Client: My target is deoxyuridine 5'-triphosphate nucleotidohydrolase: MRLCFVRLSEHATTPTRGPRSAGYDLDSAYDYTIPPMEKALVKTDIQIALSSGCYGRVAPRSGLAAKHFIDVGAGVIDEDYRGNVGVILFNFDKEKFEVKKGDGIAQLICEQVFYPEIEEVQVLDDTERGSGGLGSTGKN

The starting design is a 70-residue minibinder: GERVSPAEAEREYERHRLRARAALDRLRKGDEAFAEKLYQYTQALRDFGKDPTPDTQAELDRRARELFGQ

Predicted complex (target, then binder):
Amino acid sequence: MRLCFVRLSEHATTPTRGPRSAGYDLDSAYDYTIPPMEKALVKTDIQIALSSGCYGRVAPRSGLAAKHFIDVGAGVIDEDYRGNVGVILFNFDKEKFEVKKGDGIAQLICEQVFYPEIEEVQVLDDTERGSGGLGSTGKN
Amino acid sequence: GERVSPAEAEREYERHRLRARAALDRLRKGDEAFAEKLYQYTQALRDFGKDPTPDTQAELDRRARELFGQ
């Protein structure tokens, strides 16, 4: 299984992953200045191909918010998406936030999914757990 | 109810994080009062994320009410 990628420009950085990290680093291809209380689309200049039955999730990096209150707002990358992978950064600070070319701004997590057929039923069967696990602080 | 478990605290943090992003999208240029309330809300959210206690939850709820109204 492989995550294939293409550089859309010389500014792109290869997505890399630490041995214990869940995701691959997504790095900014350009410099950006994000004013206070604004958002910006930060381009990575990479294009990706996910394996069938997988999607990409763009998620925050653990250390980014520690310095500044920057939120990462990017959704799901469907397996057939072939556009420039972009990351939306929200600056909730009163100070501008500088992104430098090559800065890690998010991580890409590849997740396998199932696509069950949907069936409406009149009732669901009872289980031993049923609604009983909600009676107090149920533990499993 | 019971005290919020770590999992419940994480869900509450995520819920407010999404509200903050939606509020930022509604912010109009020059609306300094709304921007200040949003800033105070996000600071309370950051504090709750660092230390999810009844006190940080109460402050977060108060700031949410101030920003979004009743």

How does it sit?

Consultant: Two binder helices lie across target strands and loops. On the first, Arg17 and Arg21 form salt bridges with target Asp71, and Asp25 with target Lys39, while Ala20 and Leu24 meet the target's nonpolar patch of Met37, Phe90 and Phe92. The second helix reaches target Met37, Phe69, Phe92 and Lys94. All these structures, and every binding change, are computed rather than measured.

Client: Does swapping leucine 24 to asparagine disrupt the binder's association with the target?

Consultant: Yes, predicted association is severely disrupted. Binder Leu24 rests against target Met37, Phe90 and Phe92, and with asparagine no reliable bound arrangement emerges. A polar amide probably suits that greasy patch poorly. The starting design remains the current lead.

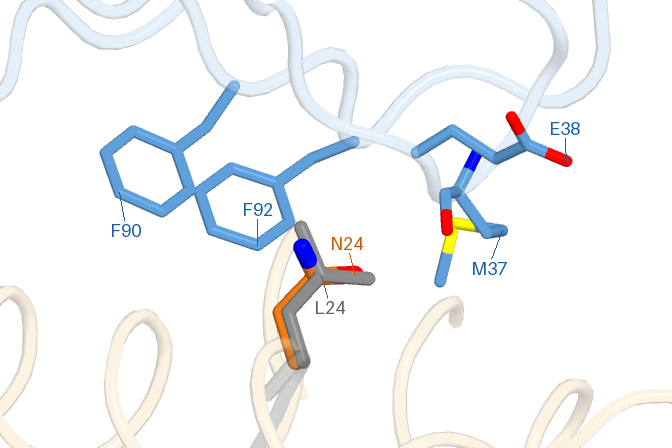
Leucine 24 (gray) to asparagine (orange), overlaid on the earlier pose, with target Met37, Phe90 and Phe92 in blue. Dashes in these pictures mark polar contacts in a single prediction; only those that persist from model to model count as bonds in the text.

Client: How do tyrosine 13 to lysine, arginine 21 to phenylalanine and threonine 42 to valine together affect the bound state?

Consultant: The modelled bound state is destabilised, so the lead stands. Binder Tyr13 only grazes target Phe69, Thr42 meets target Phe69 and Phe92, and Arg21 pairs with target Asp71. Phenylalanine cannot keep that pairing, but the variant's placement is uncertain and no single swap can be blamed.

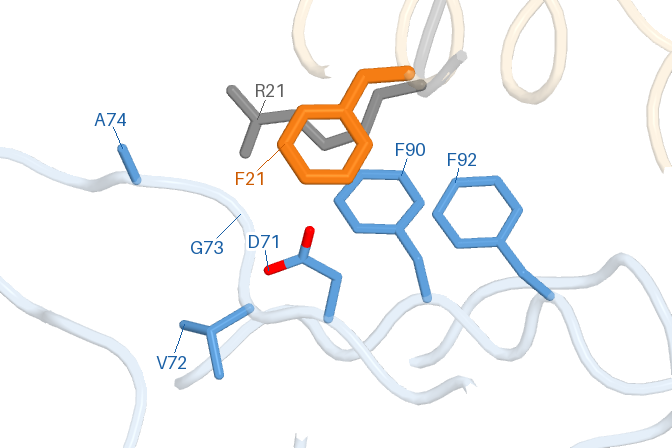
Arginine 21 to phenylalanine, with target Asp71, Phe90 and Phe92.

Client: What's the binding verdict on arginine 21 to isoleucine, leucine 24 to glutamine and tyrosine 39 to phenylalanine?

Consultant: Unfavorable: weaker predicted binding, and nothing is kept. The binder gives up a salt bridge to target Asp71, puts an amide by the nonpolar patch, and loses the hydroxyl of a ring beside target Met37 and Lys94. The amide recalls the first step, though without a dependable structure it is only a suspect.

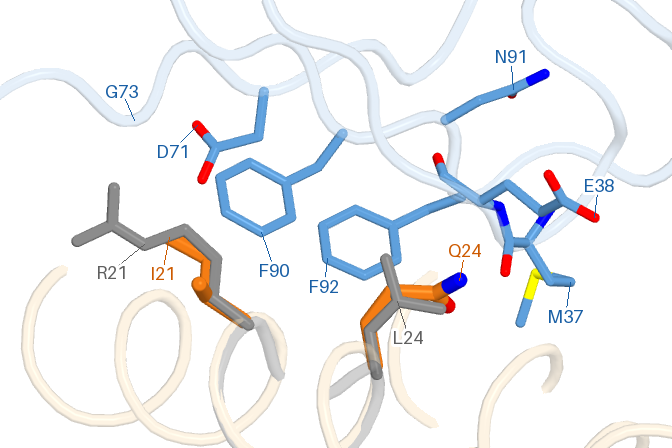
Leucine 24 to glutamine and arginine 21 to isoleucine, overlaid on the earlier pose, with target Met37, Asp71 and Phe90.

Client: Is binding impaired by threonine 42 to glutamate?

Consultant: Yes, it's predicted to be badly impaired, and the swap is dropped. Binder Thr42 lies against target Phe69 and Phe92, whereas the variant finds no convincing fit. Burying a carboxylate beside those rings probably strips away its water without offering a partner.

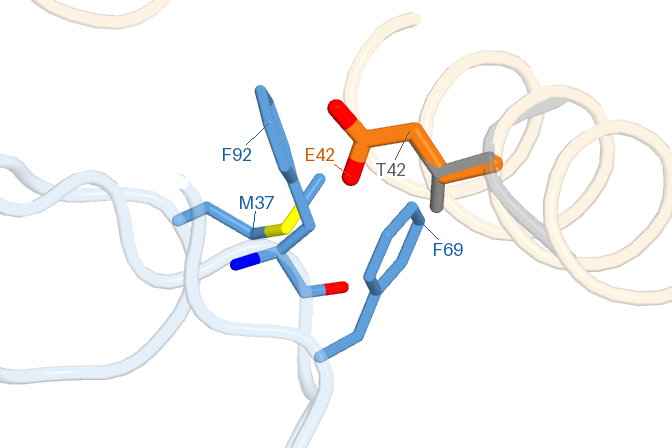
Threonine 42 to glutamate, overlaid on the earlier pose, with target Phe69 and Phe92.

Client: Does arginine 17 to glutamate disrupt association?

Consultant: Yes, the computed disruption is large, so arginine stays. Binder Arg17 forms a salt bridge with target Asp71. Reversing its charge likely turns attraction into repulsion, and the binder no longer has a well-defined place.

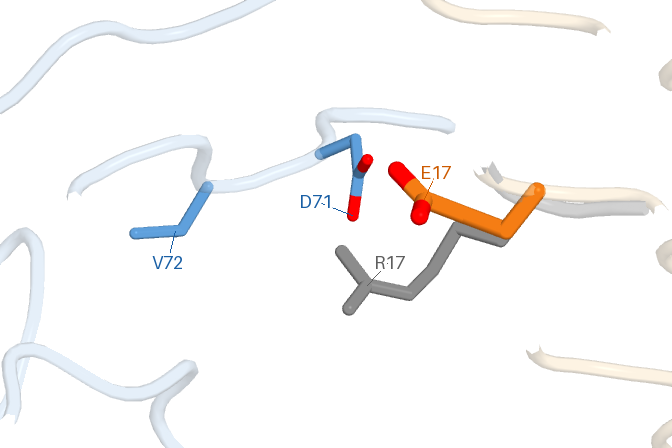
Arginine 17 to glutamate, overlaid on the earlier pose, with target Asp71 and Val72.

Client: How would you characterise the impact of tyrosine 39 to glutamate on the bound state?

Consultant: It's predicted to be destabilised, leaving the lead unchanged. Binder Tyr39 leans on target Met37 and Lys94. Glutamate could in principle pair with that lysine, but no trustworthy arrangement appears, suggesting the ring's broad surface is worth more than the charge.

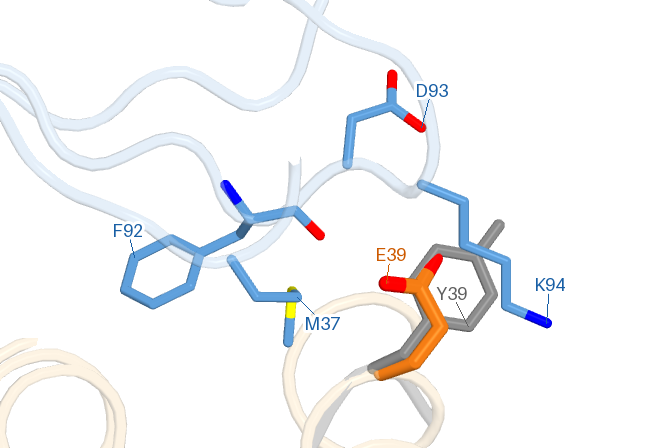
Tyrosine 39 to glutamate, overlaid on the earlier pose, with target Met37 and Lys94.

Client: What's the verdict on arginine 21 to valine, leucine 27 to phenylalanine and arginine 46 to glutamate?

Consultant: Unfavorable: binding is expected to weaken, so all are discarded. In the lead, binder Arg21 spans target Asp71, Phe90 and Phe92, loop residue Leu27 brushes target Met37, and Arg46 meets target Phe69. Valine may be too short, or glutamate unwelcome by the ring, but the uncertain complex cannot settle that.

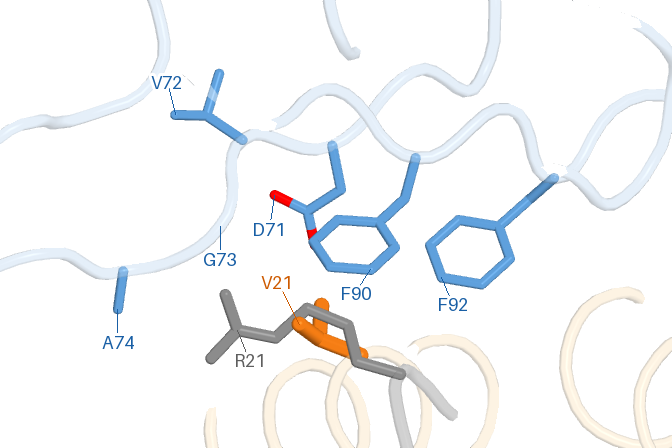
Arginine 21 to valine, with target Asp71, Phe90 and Phe92.

Client: Is binding impaired by alanine 35 to leucine, leucine 38 to serine and threonine 42 to tyrosine?

Consultant: Yes, modelled binding is impaired, and the starting design still leads. On the binder's second helix, Ala35 skims target Met37, Leu38 presses against it, and Thr42 faces target Phe69 and Phe92. The new contacts are unclear. Serine removes nonpolar surface and the larger residues may crowd, so any could contribute.

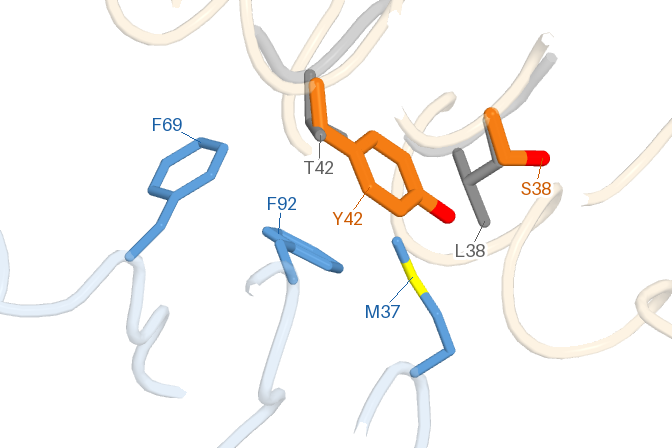
Threonine 42 to tyrosine and leucine 38 to serine, with target Met37, Phe69 and Phe92.

Client: Does arginine 46 to asparagine disrupt association?

Consultant: No, predicted association is promoted, and this becomes the current lead. Asparagine touches target Phe69 as arginine does, while binder Leu38 gains contact with target Phe92, and binder Gln43 with target Phe69. The shorter, neutral side chain may let the second helix settle more snugly.

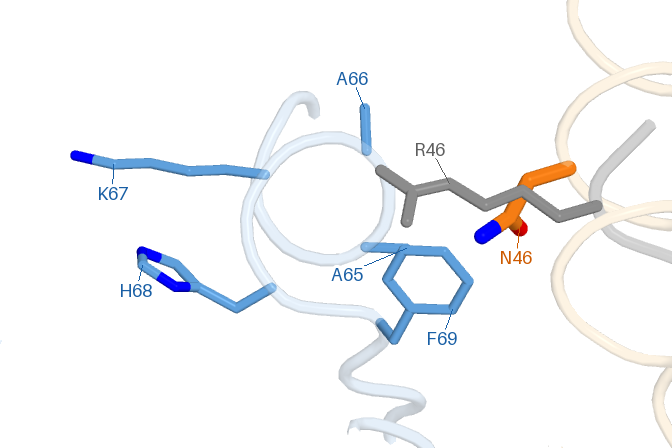
Arginine 46 to asparagine, with target Ala66 and Phe69.

Client: What does threonine 42 to valine, on its own, do to the bound state?

Consultant: The computed bound state is stabilised, so Val42 joins Asn46 in the lead. Going into this step, binder Thr42 rests only on target Phe92; valine engages target Phe69 too. Trading a hydroxyl for a methyl keeps the shape and probably suits those rings better. That hints valine isn't the culprit in the second step, although the background differs.

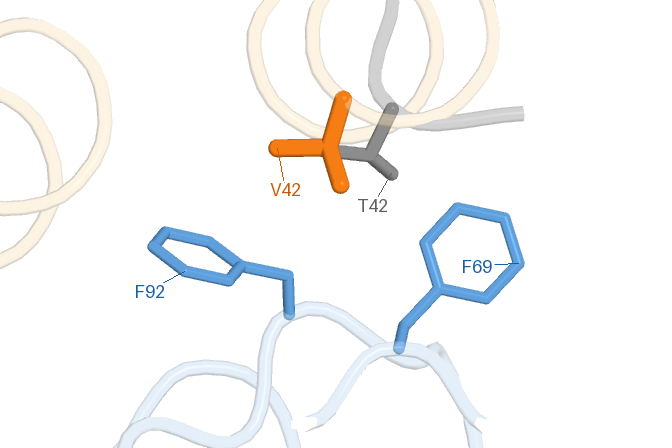
Threonine 42 to valine, with target Phe69 and Phe92.

Client: What's the binding verdict on arginine 17 to alanine?

Consultant: Unfavorable: much weaker predicted binding, so the lead holds. Binder Arg17 now pairs with target Asp71 and hydrogen-bonds to the backbone of target Val72. Alanine can do neither, and the complex becomes ill-defined. Since a neutral replacement also suffers, arginine's own interactions appear to matter, beyond simply avoiding repulsion.

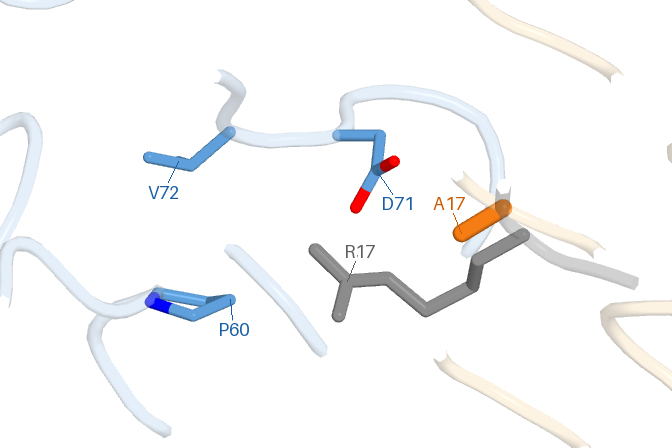
Arginine 17 to alanine, with target Pro60, Asp71 and Val72.

Client: Is binding impaired by arginine 21 to methionine, glutamine 43 to lysine and aspartate 47 to glutamate?

Consultant: Not at all; it's predicted to be enhanced, and all three carry forward. Binder position 21 loses its salt bridge to target Asp71 and its hydrogen bond to the target's Val72 backbone, but methionine lies along target Asp71, Gly73 and Phe90. Binder Arg17 also gains packing against that aspartate. Binder Lys43 keeps glutamine's contact with target Phe69, and position 47 has no steady contact either way. A flexible, nonpolar chain may fit well at 21, but this step doesn't isolate it.

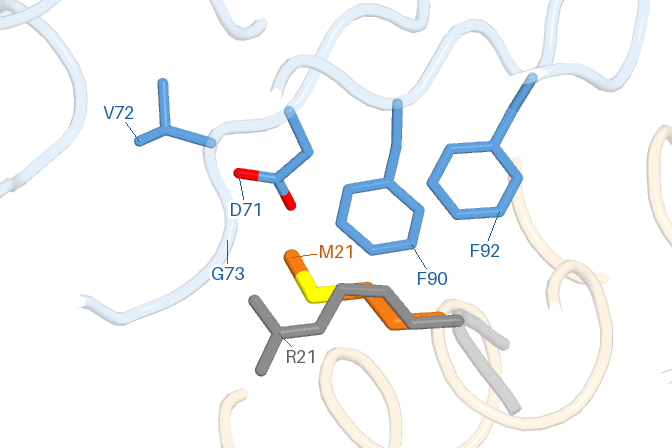
Arginine 21 to methionine, with target Asp71, Gly73 and Phe90.

Client: Do methionine 21 to valine, aspartate 25 to glutamate and asparagine 46 to aspartate disrupt association?

Consultant: Yes, modelled association is heavily disrupted, and none is retained. Valine may lack methionine's reach toward target Gly73 and Phe90, glutamate lengthens the partner of target Lys39, and aspartate adds charge where asparagine now just brushes target Ala66 and Phe69. The variant has no clear placement, and those effects can't be separated.

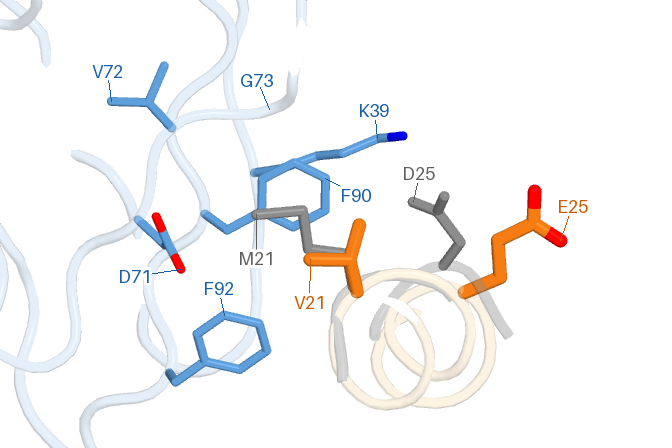
Methionine 21 to valine and aspartate 25 to glutamate, overlaid on the earlier pose, with target Lys39, Gly73 and Phe90.

Client: How would you characterise the bound state after arginine 11 to aspartate, alanine 20 to valine and asparagine 46 to isoleucine?

Consultant: Greatly destabilised in the prediction, so the lead is unchanged. Binder Arg11 sits near target Arg129, so an acid there looks helpful, and that contact doesn't explain the loss. Valine might crowd target Phe92, or isoleucine fit awkwardly by target Ala66 and Phe69, but no reliable structure confirms either.

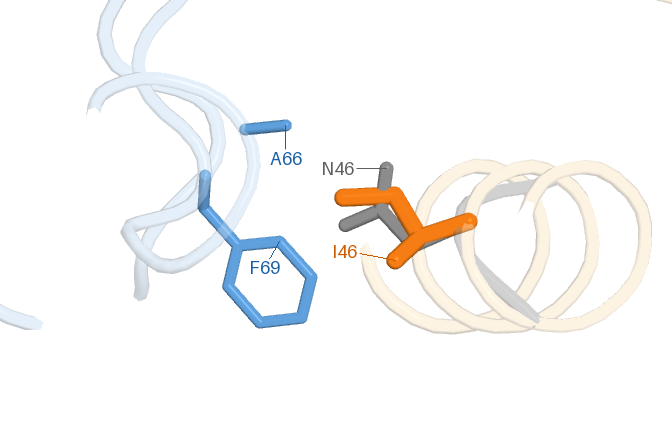
Asparagine 46 to isoleucine, overlaid on the earlier pose, with target Ala66 and Phe69.

Client: What's the verdict on alanine 20 to glycine?

Consultant: Unfavorable: far weaker computed binding, so alanine stays. Its methyl sits against target Phe92, and the glycine variant lacks a settled position. Glycine removes that methyl and tends to loosen helices; either could account for the loss.

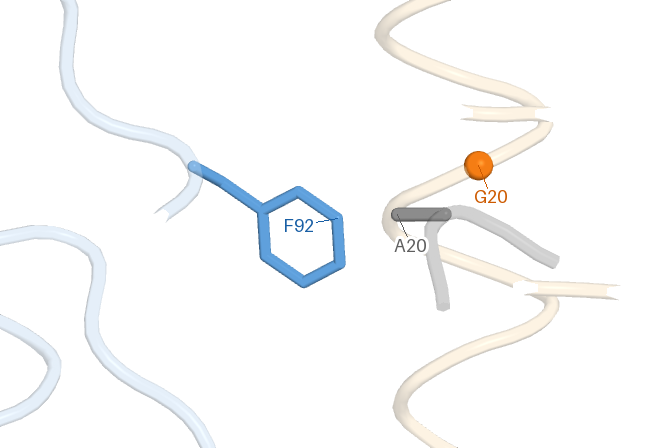
Alanine 20 to glycine, with target Phe92.

Client: Is binding impaired by leucine 24 to isoleucine?

Consultant: No, predicted binding is about the same, and the lead keeps leucine. Both side chains contact target Met37, Glu38, Phe90 and Phe92. Set beside the asparagine result, this suggests nonpolar bulk matters more here than exact branching.

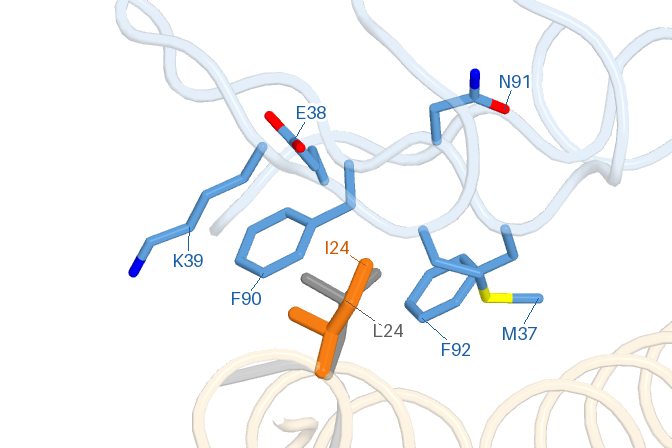
Leucine 24 to isoleucine, with target Met37, Glu38, Phe90 and Phe92.

Client: Which design comes out best overall?

Consultant: The one carrying Met21, Val42, Lys43, Asn46 and Glu47, which is predicted to bind far better than the start, with a confidently modelled interface: GERVSPAEAEREYERHRLRAMAALDRLRKGDEAFAEKLYQYVKALNEFGKDPTPDTQAELDRRARELFGQ

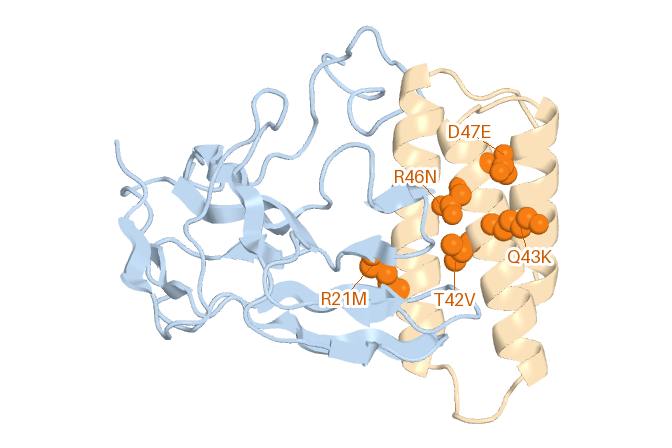
The whole final complex, with the target pale blue, the binder pale orange and side chains that differ from the start as orange spheres.

Client: So what does this target want from a binder?

Consultant: The predictions favor nonpolar cover for target Met37, Phe69, Phe90 and Phe92. On the binder, that means alanine at 20, leucine or isoleucine at 24, tyrosine at 39 and compact valine at 42, supported by Leu38. They also favor arginine at 17, to engage target Asp71 and the neighbouring backbone, and asparagine over arginine at 46.

Methionine at 21 and lysine at 43 are supported only as part of a group. Binder Asp25 and Glu36 pair with target Lys39 and Lys94 respectively, though neither pairing is tested alone. The predictions argue against acids at binder positions 17, 39 or 42, a polar amide at 24, and trimming Arg17 to alanine or Ala20 to glycine.